Scientist: What is the starting design, and how does it sit? Here are the chains.

Target, an HK97 family phage prohead protease from Rhodanobacteraceae, possibly one domain of it: MQNLSLKLAADPSAAGTFTGLASTPDLDRSRDVIPPSAWAATLDAWAARGGRIPLLYLHDQREPVGAITSARATAHGLEVEGAIAVNTPTGAIVYELAKLGSLSLSIGFVVPEGGAVRDPRTGVRTIHVVDLYEISLVPVADNPAAVVQSVKQFRECASIREFEAAAREALGLSARQAKTLAAVGWPALRRDGAEPRREDAPPSAAPTGPSNVEIRRALGLS

Starting minibinder, 64 residues: STAGMSLDELEDEARRLVKRLVALIRAGDPDRDAIHETFRQIQQVFKDQLKQQARDQGLELVFR

Backbone model:
């Protein structure tokens, strides 16, 4: 399920608060099912920690944009309430995108060893235990007006940093992913439609990827 | 499909897709469907990178 919508509060005094369905028990494109019973242990663990499930942008642990204020497992799946931090730079942008209907809810979780069973006859995997790491706002992929605006934004870039910002906004990338993309894309874009000359060809390699320490932090591991 | 690609293969695919995206954006009459599909493909490559990095650490990371 790709486009789990959220419902923003209409009252300006509650700006940034929302309700939504973060997961359903429906079969997804990976042939995975997460039944409602899969949530109890992870929600109990979050409650025991005394903290709130983070609301991220684009599954990026370095891009917190709010928090989940309530999470319940129901027959419909994982029902949540949350708040976007509208008075922060990233939270304000995310809130404006959410008002346009440009964002949906998505979850990031780990399947623990032994937490899933695959039926060999159907290929359906039932995930009966999850370790929930975060809930994110992510772009809705099927907005034609967003594609038009994105083309304009990319064409108007005057610097590598503007290219990075366009990539983050248009492609739903983290700051690190956008920097990696820009190392190749910005040199190619500034060519103004001319065919590349040999010495003008984009660099053959992007910067090296994140270290294992960075990966563990991005996944919420110590 | 990028499922099952190595990190090196995913990095190469990301570079290819970025060059394609730029070429599509520079076209005088941009093909919006091709741009949209290229956006989707880039997003999937980066998700698959995170998943593969987690698998290299013995973890099954899922985004849903």
């Amino acid at each position: 399920m790709q486009n789990l919508s959220l419902k923003l509060a209409a009252d300006p005094s509650a700006a940034g608060t929302f309700t939504g369905l973060a997961s359903t028990p429906d079969l997804d494109r990976s042939r995975d099912v997460i039944p409602p019973s899969a949530w109890a242990a992870t929600l109990d663990a979050w409650a025991a920690r005394g903290g709130r499930i983070p609301l991220l942008y684009l599954h990026d642990q370095r891009e917190p944009v709010g928090a989940i204020t309530s999470a319940r497992a129901t027959a419909h799946g994982l029902e949540v309430e949350g708040a976007i931090a509208v008075n922060t730079p990233t939270g304000a942008i995310v809130y404006e995108l959410a008002k346009l209907g440009s964002l949906s809810l998505s979850i990031g979780f780990v399947v623990p060893e032994g937490g899933a069973v695959r039926d060999p006859r159907t290929g359906v995997r039932t995930i009966h235990v999850v370790d929930l790491y975060e809930i994110s706002l992510v772009p809705v992929a099927d907005n034609p007006a967003a594609v038009v605006q994105s083309v304009k934004q990319f064409r108007e870039c005057a610097s590598i940093r503007e290219f990075e910002a366009a990539a983050r906004e248009a492609l739903g990338l983290s700051a690190r992913q956008a920097k990696t993309l820009a190392a190749v894309g910005w040199p190619a874009l500034r060519r103004d439609g001319a065919e590349p000359r040999r010495e003008d060809a984009p660099p053959s390699a992007a910067p090296t990827g994140p270290s294992n320490v960075e990966i563990r932090r991005a996944l919420g591991l110590s | 499909s990028t499922a099952g690609m190595s990190l090196d293969e995913l990095e190469d695919e990301a570079r290819r897709l970025v060059k394609r995206l730029v070429a599509l954006i520079r076209a005088g009459d941009p093909d919006r469907d091709a741009i949209h599909e290229t956006f989707r493909q880039i997003q999937q490559v980066f998700k698959d990178q995170l998943k593969q990095q987690a698998r290299d650490q013995g973890l099954e990371l899922v985004f849903r």

Colleague: All structures and binding outcomes here are computed, not measured. Two binder helices lie against target helices, around the target's Val147, Phe154, Leu171, Leu181 and Val184. The binder's tail pairs as a strand with the target's Ile107 and Phe109.

Scientist: Take L21A+I25F, in the binder's first helix. Leu21 grazes the target's Leu171, while Ile25 rests on its Phe154 and hydrogen-bonds to its Arg155 through the backbone.

Colleague: The predicted effect is neutral, so the start remains the working design. Ala21 has no steady contact, and Phe25 keeps both of isoleucine's, perhaps because one greasy side chain can stand in for another here.

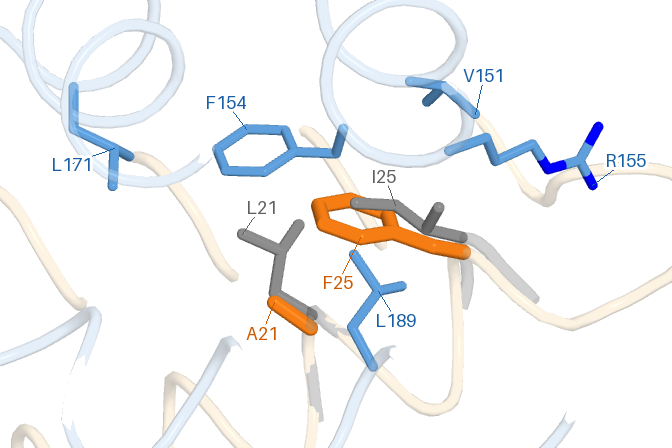
L21A+I25F near the target's Phe154, Arg155 and Leu171, with old side chains gray, new ones orange and target residues blue. Each close-up shows one of several predicted models, with close polar atoms joined by dashes; the text follows the consensus of the predictions, so the two can differ.

Scientist: What about H36Y? In the binder's second helix, His36 hydrogen-bonds to the target's Asp142 and touches its Val147.

Colleague: No real change is expected. Tyr36 keeps only the Val147 contact, suggesting that the hydrogen bond is dispensable.

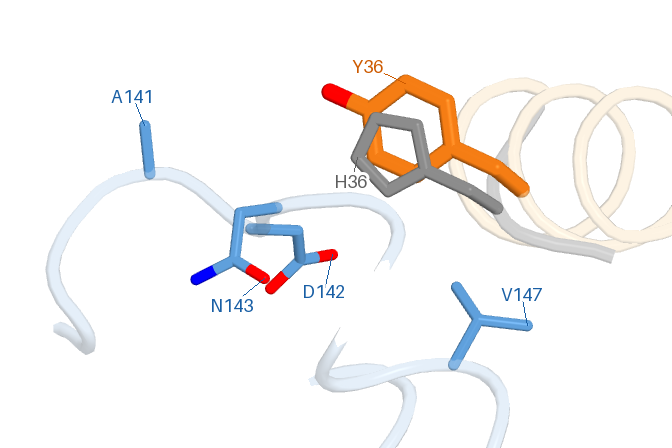
H36Y beside the target's Asp142 and Val147.

Scientist: And L59K? The binder's Leu59, in the loop before the strand, leans on the target's Leu221.

Colleague: Predicted binding stays level. Lys59 lies on the target's Val110 and hydrogen-bonds to its Tyr133, while binder contacts with the target's Ile215 and Leu219 disappear. The gains and losses may cancel.

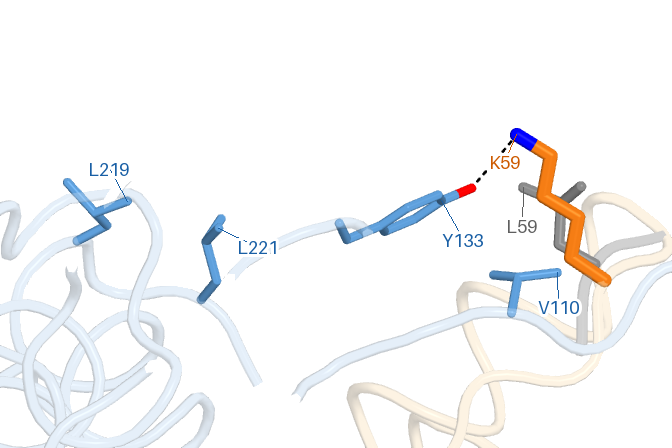
L59K with the target's Val110, Tyr133 and Leu221.

Scientist: R15D reverses a charge in the first helix, where the binder's Arg15 lies against the target's Val184.

Colleague: It is expected neither to help nor to hurt. Asp15 makes no lasting contact, so arginine's touch on Val184 probably adds little.

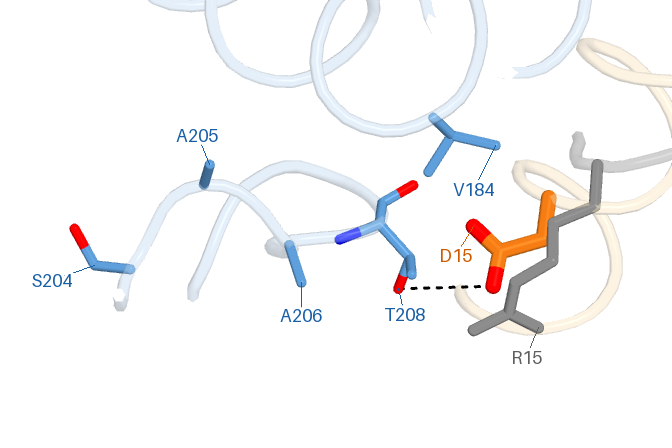
R15D near the target's Val184.

Scientist: How does P30A fare? Pro30, between the binder's helices, only brushes the target's Val151 and Arg155.

Colleague: Again the predicted effect is neutral. Ala30 settles on Val151, but the binder's Ile42 leaves the target's Leu171. Proline's rigid ring seems unnecessary here.

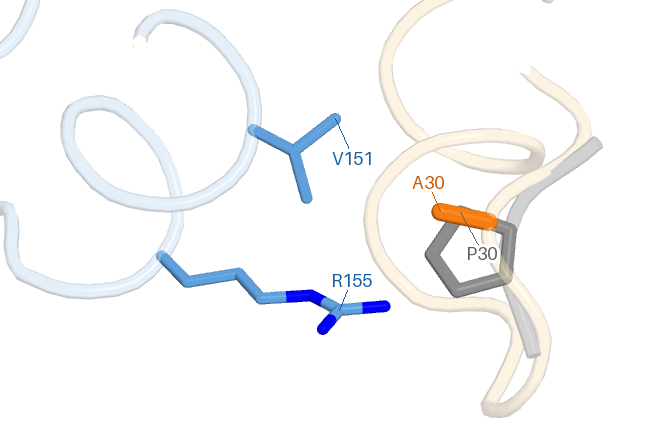
P30A beside the target's Val151 and Arg155.

Scientist: Consider I25M+L61H. The binder's Ile25 meets the target's Phe154 and Arg155, and its Leu61, just before the strand, touches the target's Leu219.

Colleague: The pair is expected to hurt badly and is dropped. No reliable bound arrangement emerges, so there are no contacts to interpret. Methionine is more flexible and histidine more polar, but neither can be singled out.

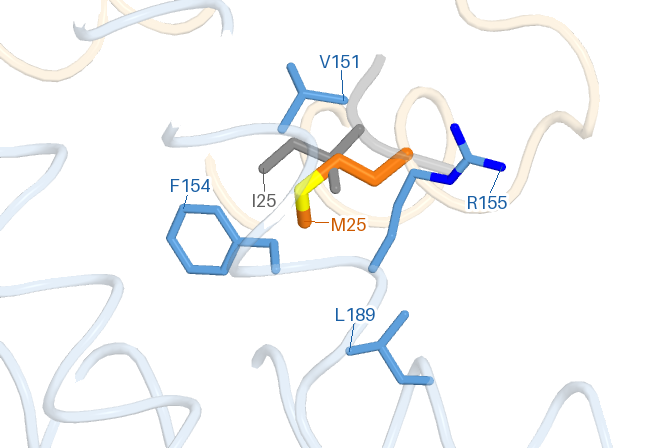
The I25M edit of this pair, with the target's Val151, Phe154 and Arg155.

Scientist: What does F63I do? Phe63, in the binder's strand, rests against the target's His59 and Gly108.

Colleague: The predicted effect is strongly positive, and this becomes the working design. Ile63 keeps just the His59 contact. The binder's Leu50 joins it there and its Leu59 reaches the target's Tyr133, though its Glu60 leaves the target's Val111. Isoleucine's branched side chain favors strands, and may seat the tail better than a bulky ring.

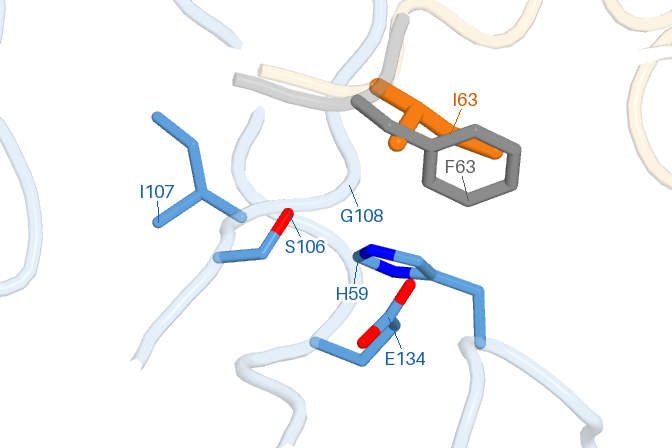
F63I with the target's His59, Ile107 and Gly108.

Scientist: With Ile63 in place, what about I35N? Ile35, in the binder's second helix, sits on the target's Val147.

Colleague: That is expected to hurt considerably. Asn35 shifts to the target's Val151, and the binder's Arg15 and Lys19 come off the target's Val184. A polar amide likely suits this valine surface poorly, and asparagine is also a weak helix former.

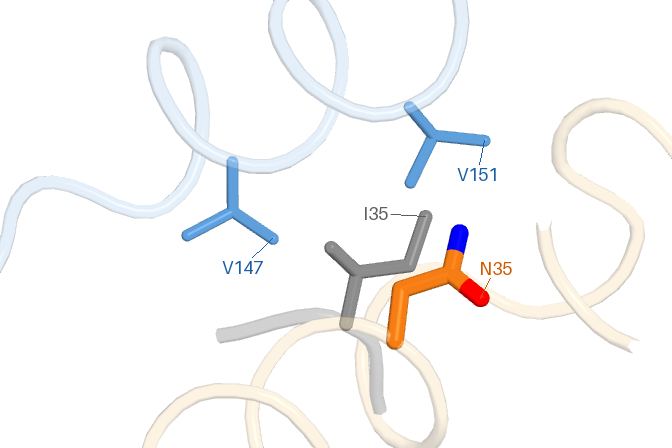
I35N beside the target's Val147 and Val151.

Scientist: Next is E11D+F46L, one edit in each binder helix. Glu11 has no steady partner, while Phe46 presses on the target's Leu173, Gln177 and Leu181.

Colleague: A large negative effect is predicted. Asp11 also lacks a partner, and Leu46 only skims those three residues, although the binder's Arg26 gains a salt bridge to the target's Asp192. Leucine may be too small for the patch, but the pairing leaves that uncertain.

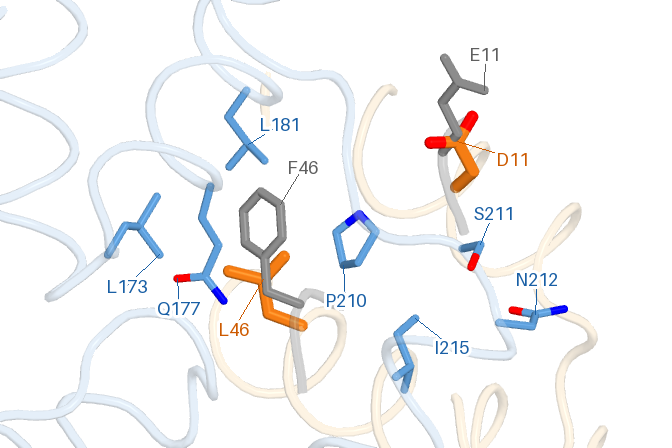
E11D+F46L with the target's Leu173, Gln177, Leu181 and Asn212.

Scientist: And Q43R+E60D? Gln43, in the binder's second helix, touches the target's Leu171 and hydrogen-bonds to its backbone. The binder's loop residue Glu60 now grazes the target's Phe109 and Val110.

Colleague: Together they are expected to help, and both enter the working design. Arg43 stays on Leu171 and hydrogen-bonds to the backbone of the target's Ala170. The binder's Asp60 pairs backbones with the target's Val111 and forms a salt bridge to its Arg125. Either arginine's reach or the refastened loop could be responsible.

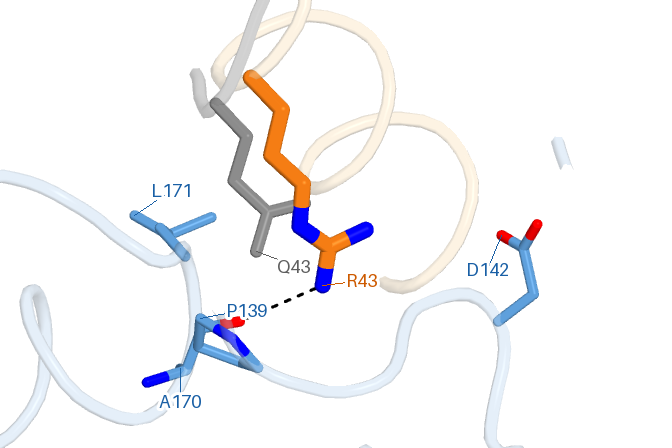
The Q43R edit of this pair, with the target's Asp142, Ala170 and Leu171.

Scientist: What of R32E+D60E? Arg32, in the binder's second helix, touches the target's Val148, and the binder's Asp60 holds the target's Val111 and Arg125.

Colleague: The predicted effect is negligible, so the working design keeps Arg32 and Asp60. Glu32 lies on the target's Val147, and Glu60 reproduces aspartate's contacts. Either acid seems able to serve at position 60.

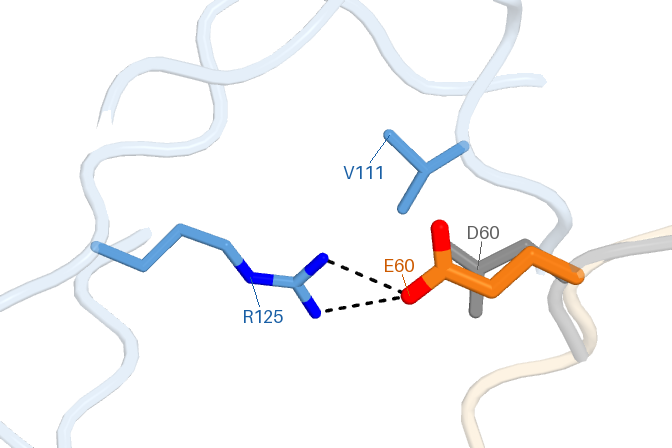
The D60E edit of this pair, with the target's Val111 and Arg125.

Scientist: Then L61Y? The binder's Leu61 is now only lightly against the target's Phe109 and Val110.

Colleague: Binding is expected to stay much the same, and leucine remains. Tyr61 contacts the target's Gly108, Tyr133 and Glu134, hydrogen-bonding to the last. However, the binder's Ile25 and Ile35 lose the target's Val151, which may offset that gain.

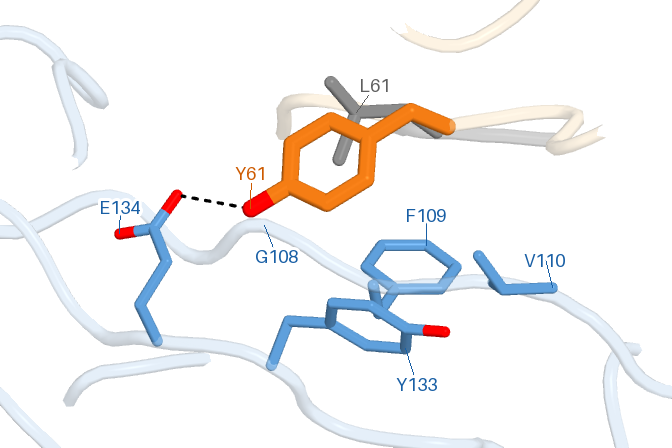
L61Y with the target's Gly108, Tyr133 and Glu134.

Scientist: How about E11F+Q53D? The binder's Glu11 brushes the target's Thr180, and Gln53, late in the binder's second helix, has no steady contact.

Colleague: The predicted effect is positive, and the working design takes both. Phe11 nestles among the target's Asn212, Ile215, Arg216 and Leu221. Asp53 touches Leu221 and hydrogen-bonds to the backbone of the target's Ser222. The binder's Asp8 also gains a hydrogen bond to Asn212 and a salt bridge to Arg216. The pair plausibly secures the target's C-terminal segment, though the credit cannot be divided.

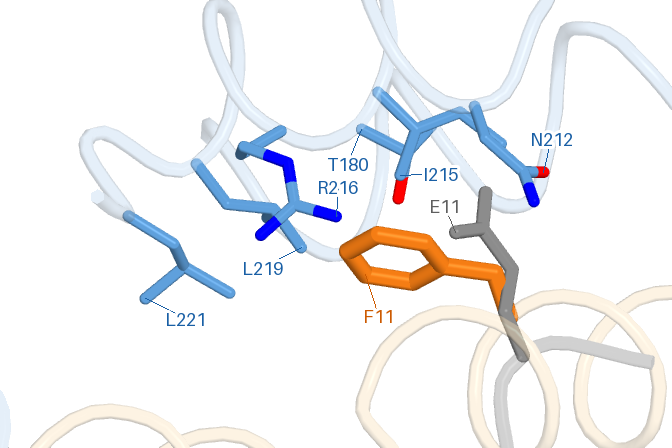
The E11F edit of this pair, with the target's Asn212, Ile215, Arg216 and Leu221.

Scientist: Take F46W+I63P. The binder's Phe46 sits on the target's Leu173, Gln177 and Leu181, and its Ile63 on the target's His59.

Colleague: These are expected to hurt severely and are left out. The binder has no dependable placement. Tryptophan might crowd the patch, and proline, lacking a backbone NH, might disturb the strand. Either could be the cause.

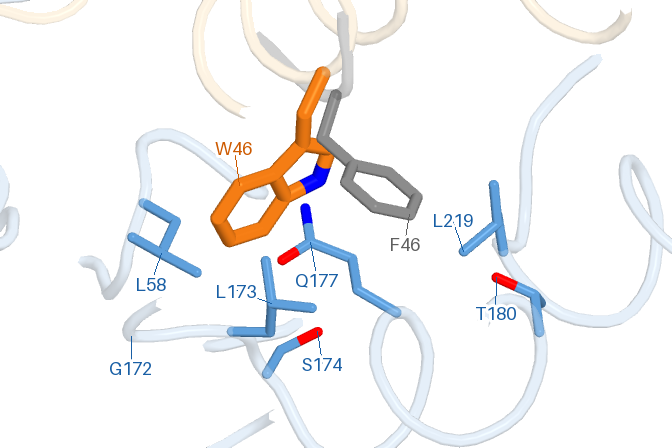
The F46W edit of this pair, laid onto the earlier design's pose, near the target's Leu173 and Gln177.

Scientist: And A27I+P30S, between the binder's helices? Ala27 hydrogen-bonds through its backbone to the target's Arg155, which Pro30 now rests against.

Colleague: The prediction is strongly negative. Neither new residue keeps a steady contact. The turn may be reshaped away from Arg155. Alanine was tolerated at position 30 earlier, so losing proline alone is a doubtful explanation.

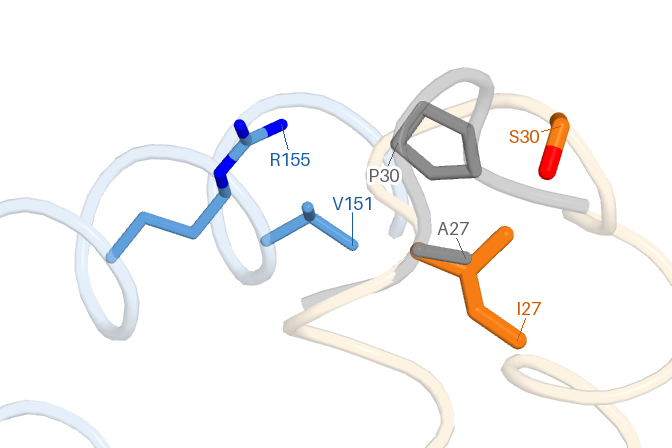
A27I+P30S with the target's Val151 and Arg155.

Scientist: What does F46S do by itself, where the binder's ring covers the target's Leu173, Gln177 and Leu181?

Colleague: It is expected to hurt a great deal. Ser46 barely reaches Leu173 and Gln177 and misses Leu181. This isolates the position and suggests that the patch needs a well-fitted hydrophobic side chain, consistent with the paired leucine and tryptophan designs.

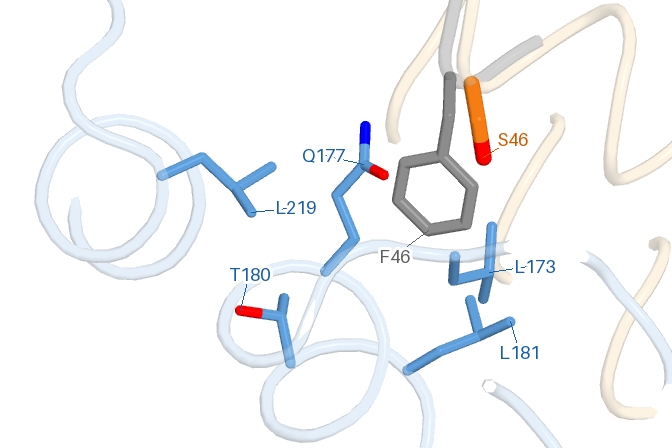
F46S with the target's Leu173, Gln177 and Leu181.

Scientist: What about R26W? Arg26, ending the binder's first helix, touches the target's Leu189 and Asp192 and hydrogen-bonds to the Leu189 backbone.

Colleague: The predicted effect is heavily negative, so arginine stays. Trp26 lies on Leu189 and the target's Ala194, without the hydrogen bond or the Asp192 contact. A flexible, positive side chain probably suits this helix end, with its exposed carbonyls and nearby acid.

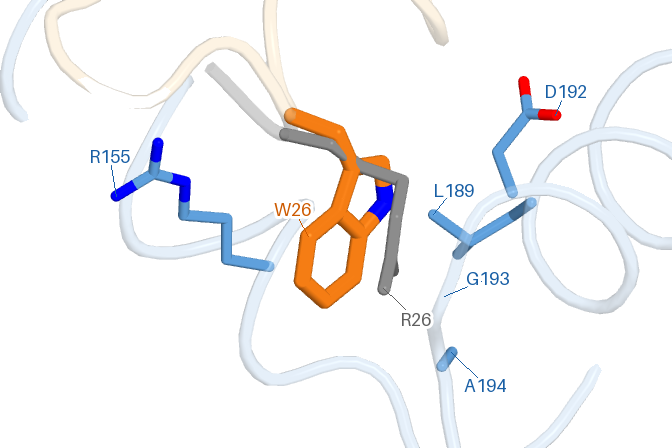
R26W with the target's Leu189, Asp192 and Ala194.

Scientist: Which design is best overall?

Colleague: The one carrying E11F+Q43R+Q53D+E60D+F63I. It is predicted to bind far better than the start, with a confidently modelled interface. Its Arg43 now forms a salt bridge to the target's Asp142, though its Asp60 no longer has a steady contact.

Final sequence: STAGMSLDELFDEARRLVKRLVALIRAGDPDRDAIHETFRQIRQVFKDQLKQDARDQGLDLVIR

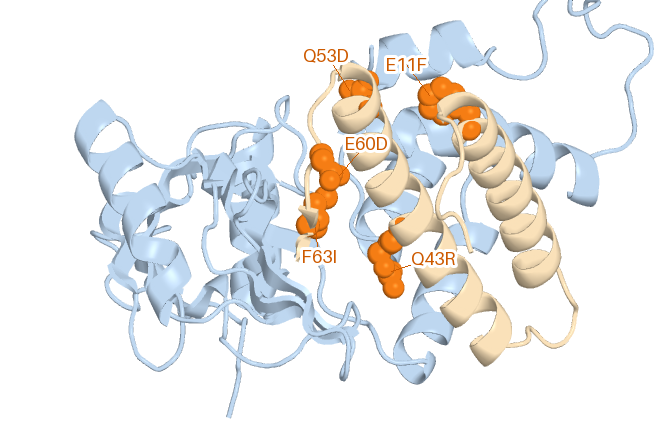
The final complex, with the target pale blue, the binder pale orange and side chains that differ from the start as orange spheres.

Scientist: So what does this target want from a binder?

Colleague: The predictions favor hydrophobic binder helices with polar anchors at their edges. On the binder, that means Phe46 over the target's Leu173 and Leu181, Ile35 on its Val147 and Val151, and Arg26 by its Leu189 and Asp192. In the strand they prefer isoleucine to phenylalanine at position 63. Binder Phe11 with Asp53, against the target's C-terminal segment, and Arg43 with an acid at 60 are favored as pairs. Binder Phe39, Val62 and Arg64 also sit in the interface but are untested.

The predictions argue against a small polar side chain at binder position 46, asparagine at 35 and tryptophan at 26. They also disfavor E11D+F46L, I25M+L61H, F46W+I63P and A27I+P30S, without separating the partners.